# Changes to a minibinder against a Bacteroides DUF1804 domain-containing protein

Target, a DUF1804 domain-containing protein from Bacteroides: MEKERQASVISSQKQGDNLKQIINILADQKLELLRMIDEAITEGDSDKVLELRKQAATLDNSVAQWGNQLKEVDKKNRITLAIYIDVMSRIFDAMKVYNADLYFKTLDFQENHLYEAAKMLG

Starting binder: SDEEAQEAFDRFVEKKDKGFELVEKVNELMDELIELVKEGKPDSPEAKEILAEIAKLYDEANEYFEEALEEWLLAIALKKAS

Predicted complex (target, then binder):
């Protein structure tokens, strides 16, 4: 069975969503560490408090690094060349199947649209 | 000629498909990375290696998409001339 290509618009959205999920997981892990620190303080276990605080500091660095990665992905995930190519190729292919005469009569429109996109997105 | 236009269009499709194959691999690597983060290993050597591979594959995919657009424009220009 011949398979149709998966839409890349979904793939780009998923990449941004995955990075946000990672940030949320790290935030949840920090909240748990803070709870464990409070418990260790209450029990008077100063060695455990020190160890947990070291882990929390490491996690803070990880959150900052992942936050920077998310900002970079968000900059790239607006209108990207990949999304443009996927959507426009599907539109023009569908136009050709629907009305080949219209497709060929609009080649100048198609070319100008692609050319302006290359300038904007490249 | 029509043949030259079709050959350029075929190259466009090939490069577009290669770019999206790399995007799919990036998505698979992101799933692996999420699992490492869930395991409490967000700054492990394994997670750092996966992040570096994702960045590399993303750059390679964008190069394919840039080349694909050039082939697409060529295909249209050749079709108009034929």
């Amino acid at each position: 069975m011949e398979k149709e290509r998966q839409a890349s618009v979904i793939s780009s959205q998923k990449q941004g969503d995955n990075l946000k999920q990672i940030i949320n997981i790290l935030a949840d892990q920090k909240l748990e560490l803070l709870r464990m620190i409070d418990e260790a303080i209450t029990e008077g276990d100063s060695d455990k408090v020190l160890e947990l605080r070291k882990q929390a500091a490491t996690l803070d660095n990880s959150v900052a690094q992942w936050g920077n990665q998310l900002k970079e992905v968000d900059k790239k995930n607006r209108i990207t060349l990949a999304i443009y190519i996927d959507v426009m190729s599907r539109i023009f292919d569908a136009m050709k199947v629907y009305n080949a005469d219209l497709y060929f009569k609009t080649l100048d429109f198609q070319e100008n649209h692609l050319y302006e996109a290359a300038k904007m997105l490249g | 000629s029509d043949e030259e236009a079709q050959e350029a269009f075929d190259r466009f499709v090939e490069k577009k498909d290669k770019g999206f194959e790399l995007v799919e691999k990036v998505n698979e690597l992101m799933d692996e990375l999420i699992e490492l983060v869930k395991e409490g290993k967000p700054d492990s050597p394994e997670a750092k290696e996966i992040l570096a591979e994702i960045a590399k594959l993303y750059d390679e995919a964008n190069e394919y998409f840039e080349e694909a657009l050039e082939e697409w424009l060529l295909a249209i220009a050749l079709k108009k001339a034929s």

All structures and binding effects described here come from computation, not measurement.

## Trial 1: F20I/V37I

F20I/V37I leaves the modelled interaction about as strong as before. In binder helix 1, F20 rests against target S8, A82 and D86, while the smaller isoleucine keeps only D86. Binder I37 adds target W66 to valine's contacts with I22, I25 and L26. Gains and losses in packing may cancel, and the starting binder remains the working design.

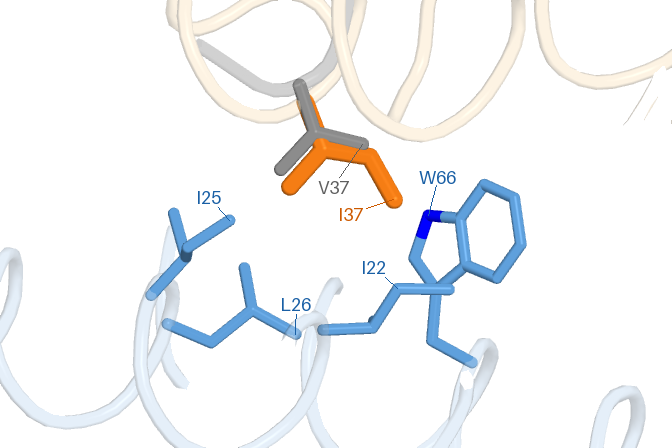
V37I beside target I22, I25, L26 and W66, with the old side chain gray, the new one orange and target residues blue. These views use one predicted model apiece and draw its polar contacts as dashes; the discussion ignores those that don't recur across predictions.

## Trial 2: K16Q/L51E

With K16Q/L51E, the modelled interaction gets weaker. Binder K16 lies against target I85, near the like charge of R5, and L51 in binder helix 2 meets target W66 and Q69. The variant has no reliable pose, so the cause is uncertain, though a carboxylate would plausibly suit the tryptophan less than leucine does. Both changes are dropped.

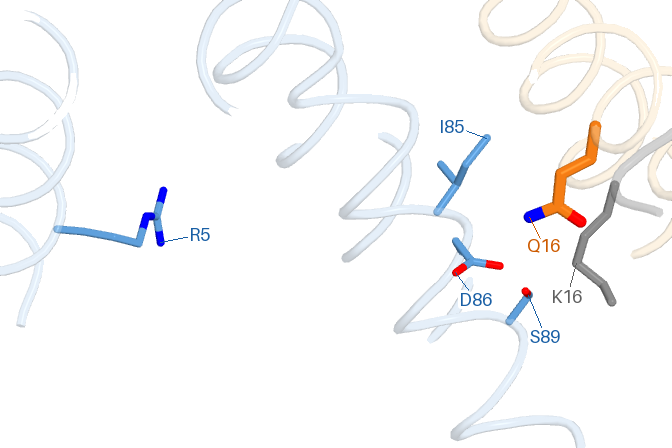
K16Q with target R5, I85, D86 and S89.

## Trial 3: G40H/L69F

G40H/L69F makes no clear difference to the modelled interaction. In the binder's loop, H40 settles against target Q29, which glycine only grazes. Binder F69 keeps leucine's contacts with target L114 and A118 and adds L81, Y84 and I85. The contacts do not explain why this extra packing brings no benefit, and neither change is kept.

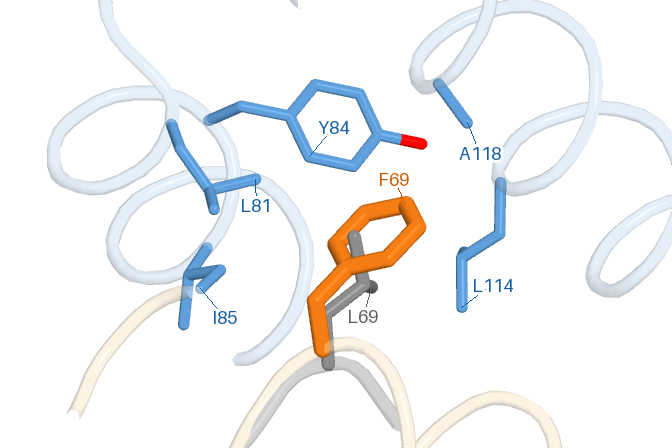
L69F among target L81, Y84, I85, L114 and A118.

## Trial 4: D31Y/I76L

D31Y/I76L makes the modelled interaction far weaker and is discarded. Tyrosine cannot form binder D31's salt bridge to target K14, and leucine moves the branch point of binder I76, which fits against target L107, Q110 and E111. Either could be responsible, as the variant cannot be placed with confidence.

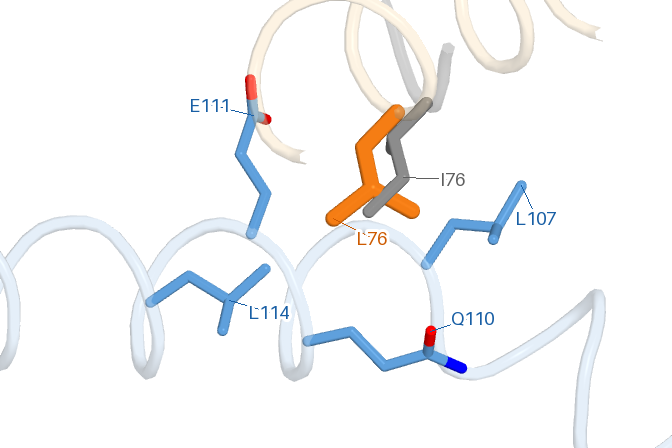
I76L with target L107, Q110, E111 and L114.

## Trial 5: F20D/I76W

After F20D/I76W, the modelled interaction is much weaker, with no dependable pose. Aspartate at binder position 20 would replace aromatic packing with a negative charge beside target D86. Tryptophan may also be too large for the site that binder I76 occupies. The working design stays as it is.

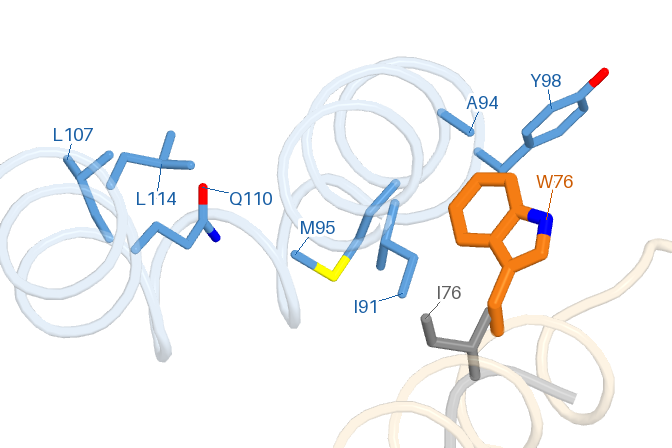
I76W with target residues including M95, Y98, L107 and Q110.

## Trial 6: F9Y/L69Q

Under F9Y/L69Q, the modelled interaction holds steady. Binder Y9 hydrogen-bonds to target D93, which F9 hardly reaches, while binder Q69 keeps leucine's contact with target L114 but loses A118. The new bond may offset the reduced packing, or both may matter little. The pair is set aside.

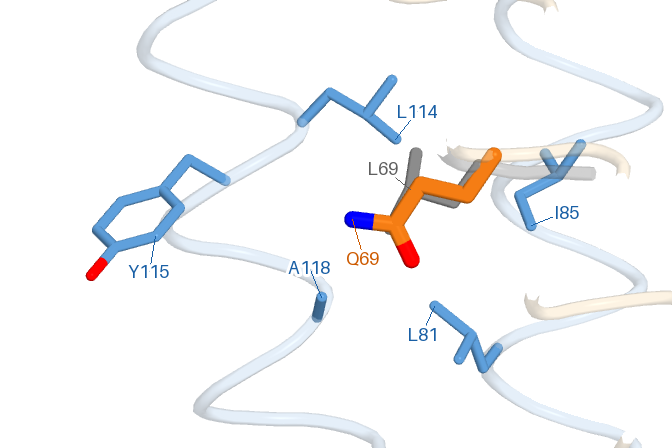
L69Q near target L81, I85, L114, Y115 and A118.

## Trial 7: K16D/E24K

K16D/E24K sharply weakens the modelled interaction and is not kept. Both changes reverse a charge on binder helix 1, and no trustworthy pose results. Binder E24 has no consistent target contact here, so suspicion falls on position 16, where a short aspartate could lose lysine's packing against target I85 and repel target D86.

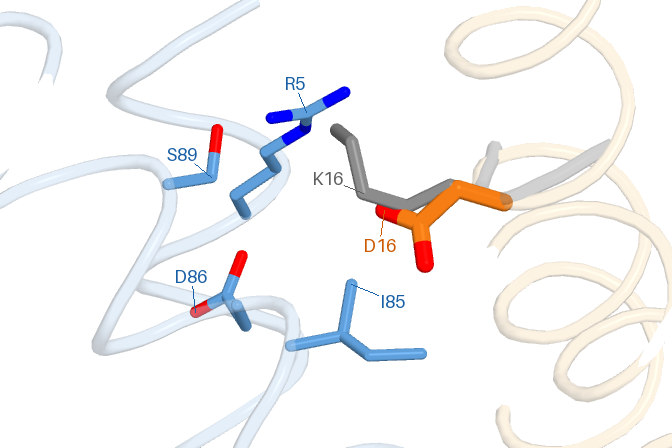
K16D with target R5, I85, D86 and S89.

## Trial 8: N27L/I76F

With N27L/I76F, the modelled interaction again gets far weaker, and the pose is unresolved. Leucine lacks the amide with which binder N27 hydrogen-bonds to target S11, and phenylalanine may crowd the site at target L107, Q110 and E111. The repeated losses suggest that binder I76's shape matters, although it has not been changed alone. Neither change is retained.

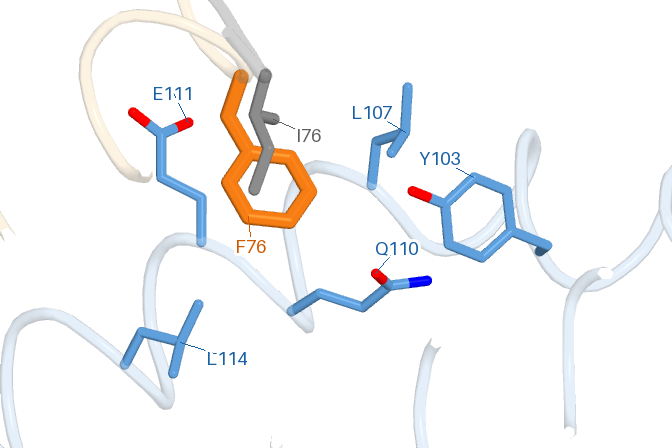
I76F among target Y103, L107, Q110, E111 and L114.

## Trial 9: F65L/K80Y

F65L/K80Y gives a much weaker modelled interaction and is dropped. In binder helix 2, F65 covers target L81, A82 and I85, and K80 forms salt bridges with target D108 and E111. A smaller hydrophobic side chain and a missing positive charge could each be costly, but there is no credible pose to inspect.

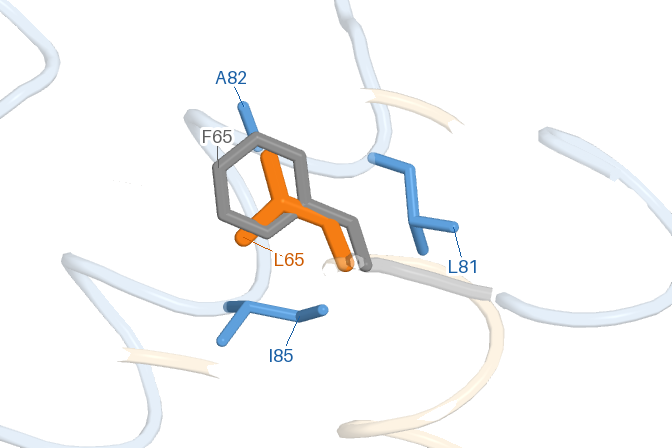
F65L, laid onto the earlier design's pose, with target L81, A82 and I85.

## Trial 10: V23N/A55L

With V23N/A55L, the modelled interaction gets stronger. Binder position 23 stays peripheral, brushing target S11 as valine and Q15 and A82 as asparagine. In binder helix 2, A55 has no consistent partner, whereas L55 reaches target Q69 and V73. Filling that gap is a plausible cause, though the changes are not tested separately. Both enter the working design.

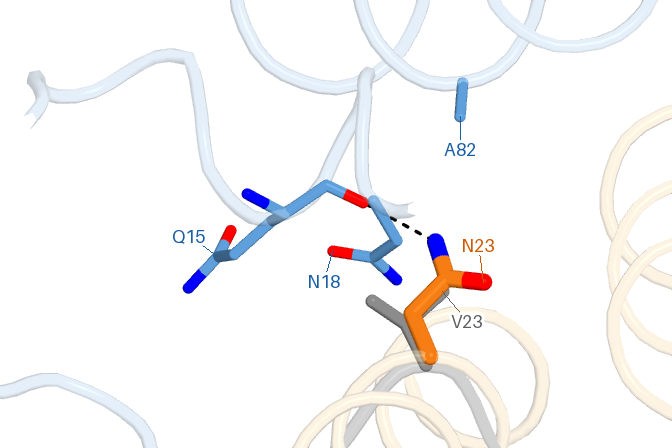
V23N with target Q15, N18 and A82, the old binder laid onto the new pose.

## Trial 11: D2L/W72Y

D2L/W72Y leaves the modelled interaction essentially unchanged. Binder L2 reaches target F104, where aspartate makes no lasting contact. Binder Y72 keeps tryptophan's contacts with target S89 and L114, gives up M88 and F92, and hydrogen-bonds to Q110. These may be even trades, and the pair is not adopted.

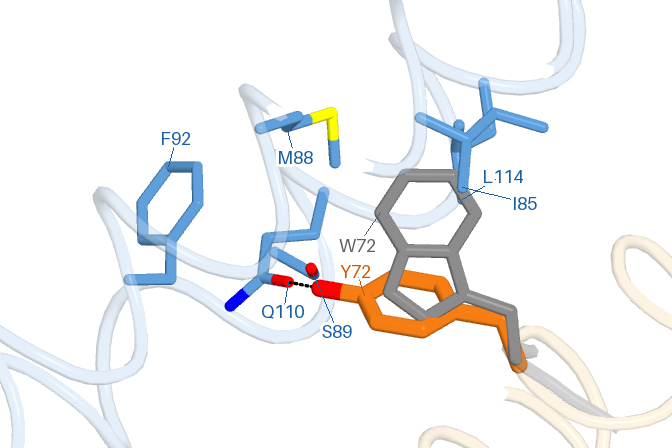
W72Y with target M88, S89, F92, Q110 and L114.

## Trial 12: E66G/L73M

After E66G/L73M, the modelled interaction is about the same. Binder E66 only skims target L81 and G122, so glycine probably has little to lose in this pose. Binder M73 loses leucine's contact with target E111 but still offers a nonpolar surface to L114 and Y115. The working design is unchanged.

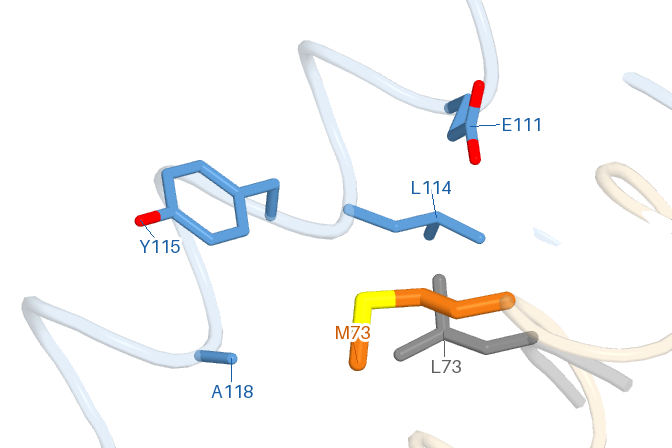
L73M beside target E111, L114, Y115 and A118.

## Trial 13: K16I/K38F

K16I/K38F greatly weakens the modelled interaction and is discarded. In the working design, K16 leans on target I85 and K38 only grazes target Q29. Both become hydrophobic, and no reliable pose emerges. Together with the glutamine and aspartate trials, this suggests that binder K16 is useful despite nearby target R5, though each result includes another change.

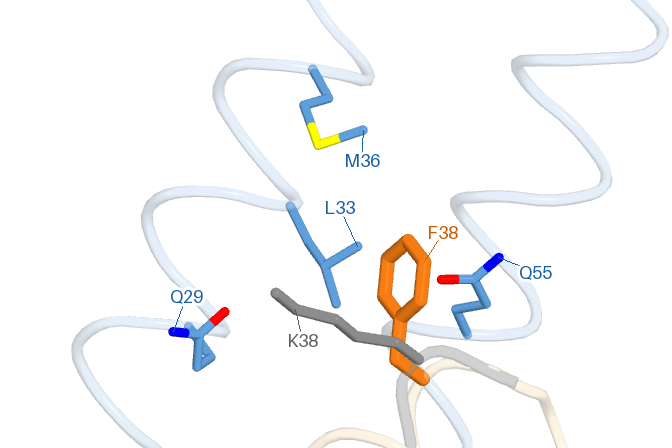
K38F, laid onto the earlier design's pose, with target Q29, L33, M36 and Q55.

## Trial 14: W72Y/K79F

W72Y/K79F strengthens the modelled interaction, and both changes join the working design. Binder Y72 again exchanges target M88 and F92 for a hydrogen bond to Q110. Binder F79 meets target F104 and L107, as lysine does, but an aromatic ring probably suits these nonpolar partners better. The neutral result of D2L/W72Y hints at a role for K79F without isolating it.

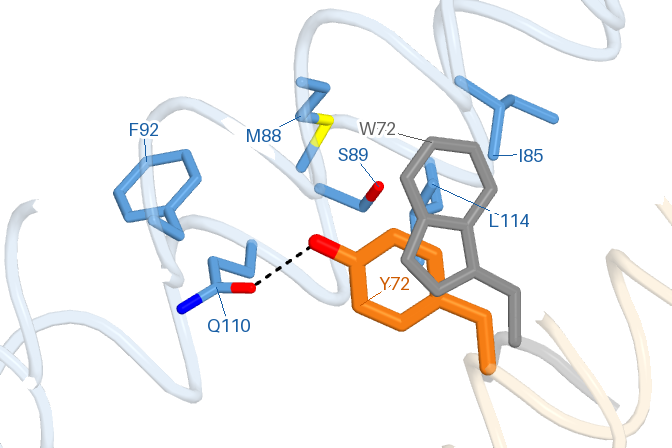
W72Y among target I85, M88, S89, F92, Q110 and L114.

## Trial 15: V26L/Y58F

V26L/Y58F has little effect on the modelled interaction. Binder position 26 scarcely reaches target Q15 with either side chain. Without its hydroxyl, the ring at binder position 58 leaves target Q15, keeps V73 and picks up K76 and N77, apparently an equivalent fit. Neither change is carried forward.

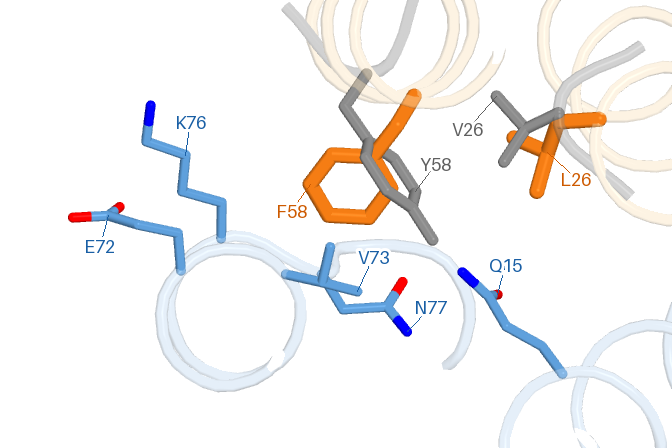
Y58F and V26L with target Q15, E72, V73, K76 and N77.

## Trial 16: L51V/F79Y

With L51V/F79Y, the modelled interaction stays level. The shorter binder V51 retains target W66 but loses Q69. Binder Y79 preserves the ring's packing against target F104 and L107 and adds a hydrogen bond to K96. Both positions appear to tolerate close chemical relatives, and the working design keeps L51 and F79.

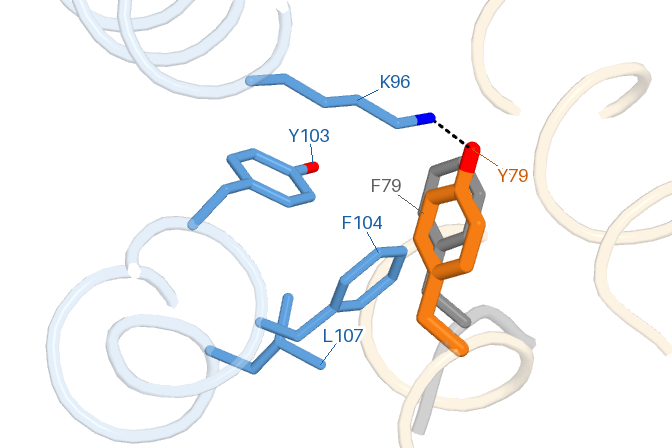
F79Y beside target K96, Y103, F104 and L107.

## Trial 17: D2L/E66D

D2L/E66D yields a stronger modelled interaction and is adopted. Binder L2 again gains a hydrophobic contact with target F104. By now binder E66 forms a salt bridge with target R78, which the shorter D66 preserves. L2 may be more useful with binder F79 also against target F104, or aspartate may hold the bridge with less flexibility, but the contacts do not settle this.

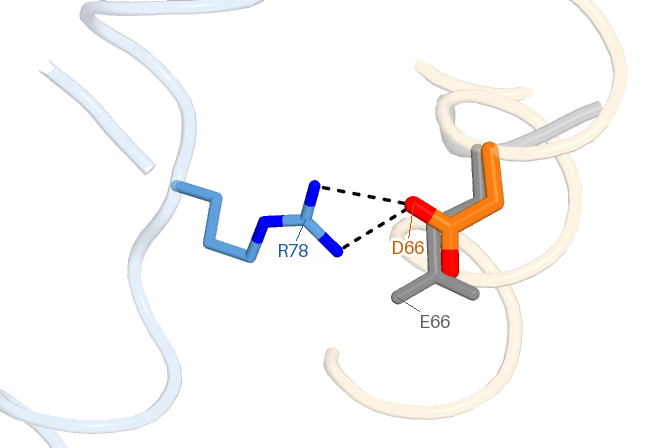
E66D with target R78.

## Trial 18: F65W/Y72V

Under F65W/Y72V, the modelled interaction gets weaker. Binder W65 adds target R78 and I79 to phenylalanine's contact with A82. Binder V72 keeps only target L114, losing I85, S89 and the hydrogen bond to Q110. Removing that ring probably outweighs the added packing, though tryptophan could carry its own cost. The pair is dropped.

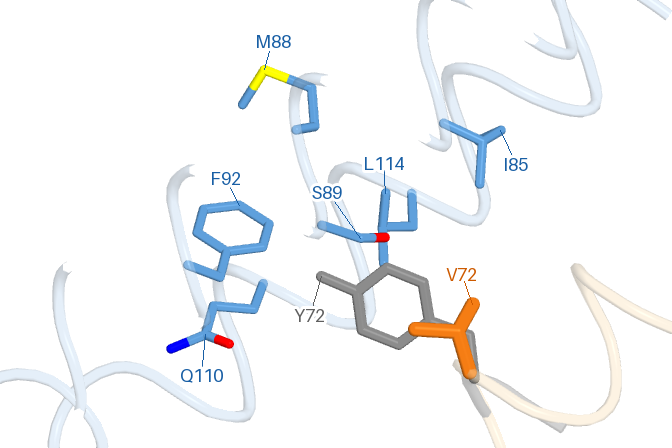
Y72V with target I85, M88, S89, F92, Q110 and L114.

## The resulting design

The best design carries D2L/V23N/A55L/E66D/W72Y/K79F. Its modelled interaction is far stronger than the starting binder's, and its interface is predicted with confidence.

Final binder: SLEEAQEAFDRFVEKKDKGFELNEKVNELMDELIELVKEGKPDSPEAKEILAEILKLYDEANEYFDEALEEYLLAIALFKAS

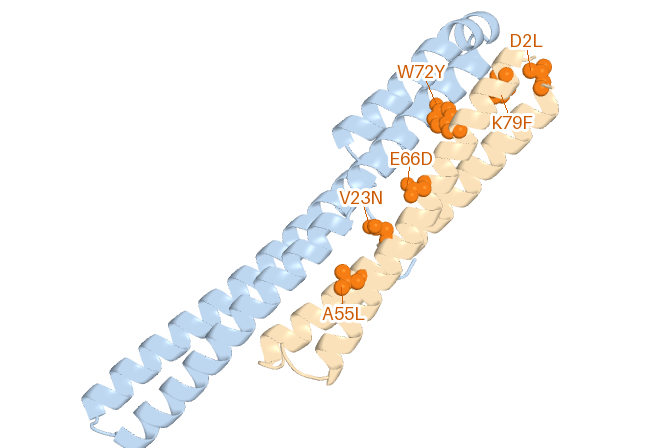
The whole final complex, with the target pale blue, the binder pale orange and side chains that differ from the start as orange spheres.

## What this target wants from a binder

The predictions favor nonpolar packing along both binder helices. Binder L33, I34, V37 and L51 cover the target surface around I22, I25 and W66, while binder F12, F20 and F65 cover the stretch around target A82 and I85. The improving pairs place leucine at binder position 55 against target V73, and leucine at 2 and an aromatic ring at 79 against target F104. Binder position 72 does well with tyrosine or tryptophan, and 76 with isoleucine, while 69 tolerates varied side chains.

The favored design also matches charges: binder K16 with target D86, binder D31 with target K14, binder D59 and D66 with target K76 and R78, and binder K80 with target D108 and E111.

On the binder, the predictions argue most consistently against replacing K16 or I76. They also caution against acidic residues at 20 or 51, a small side chain at 72, leucine at 65, and removing the polar contacts of N27, D31 or K80. Each of these preferences is inferred from paired changes.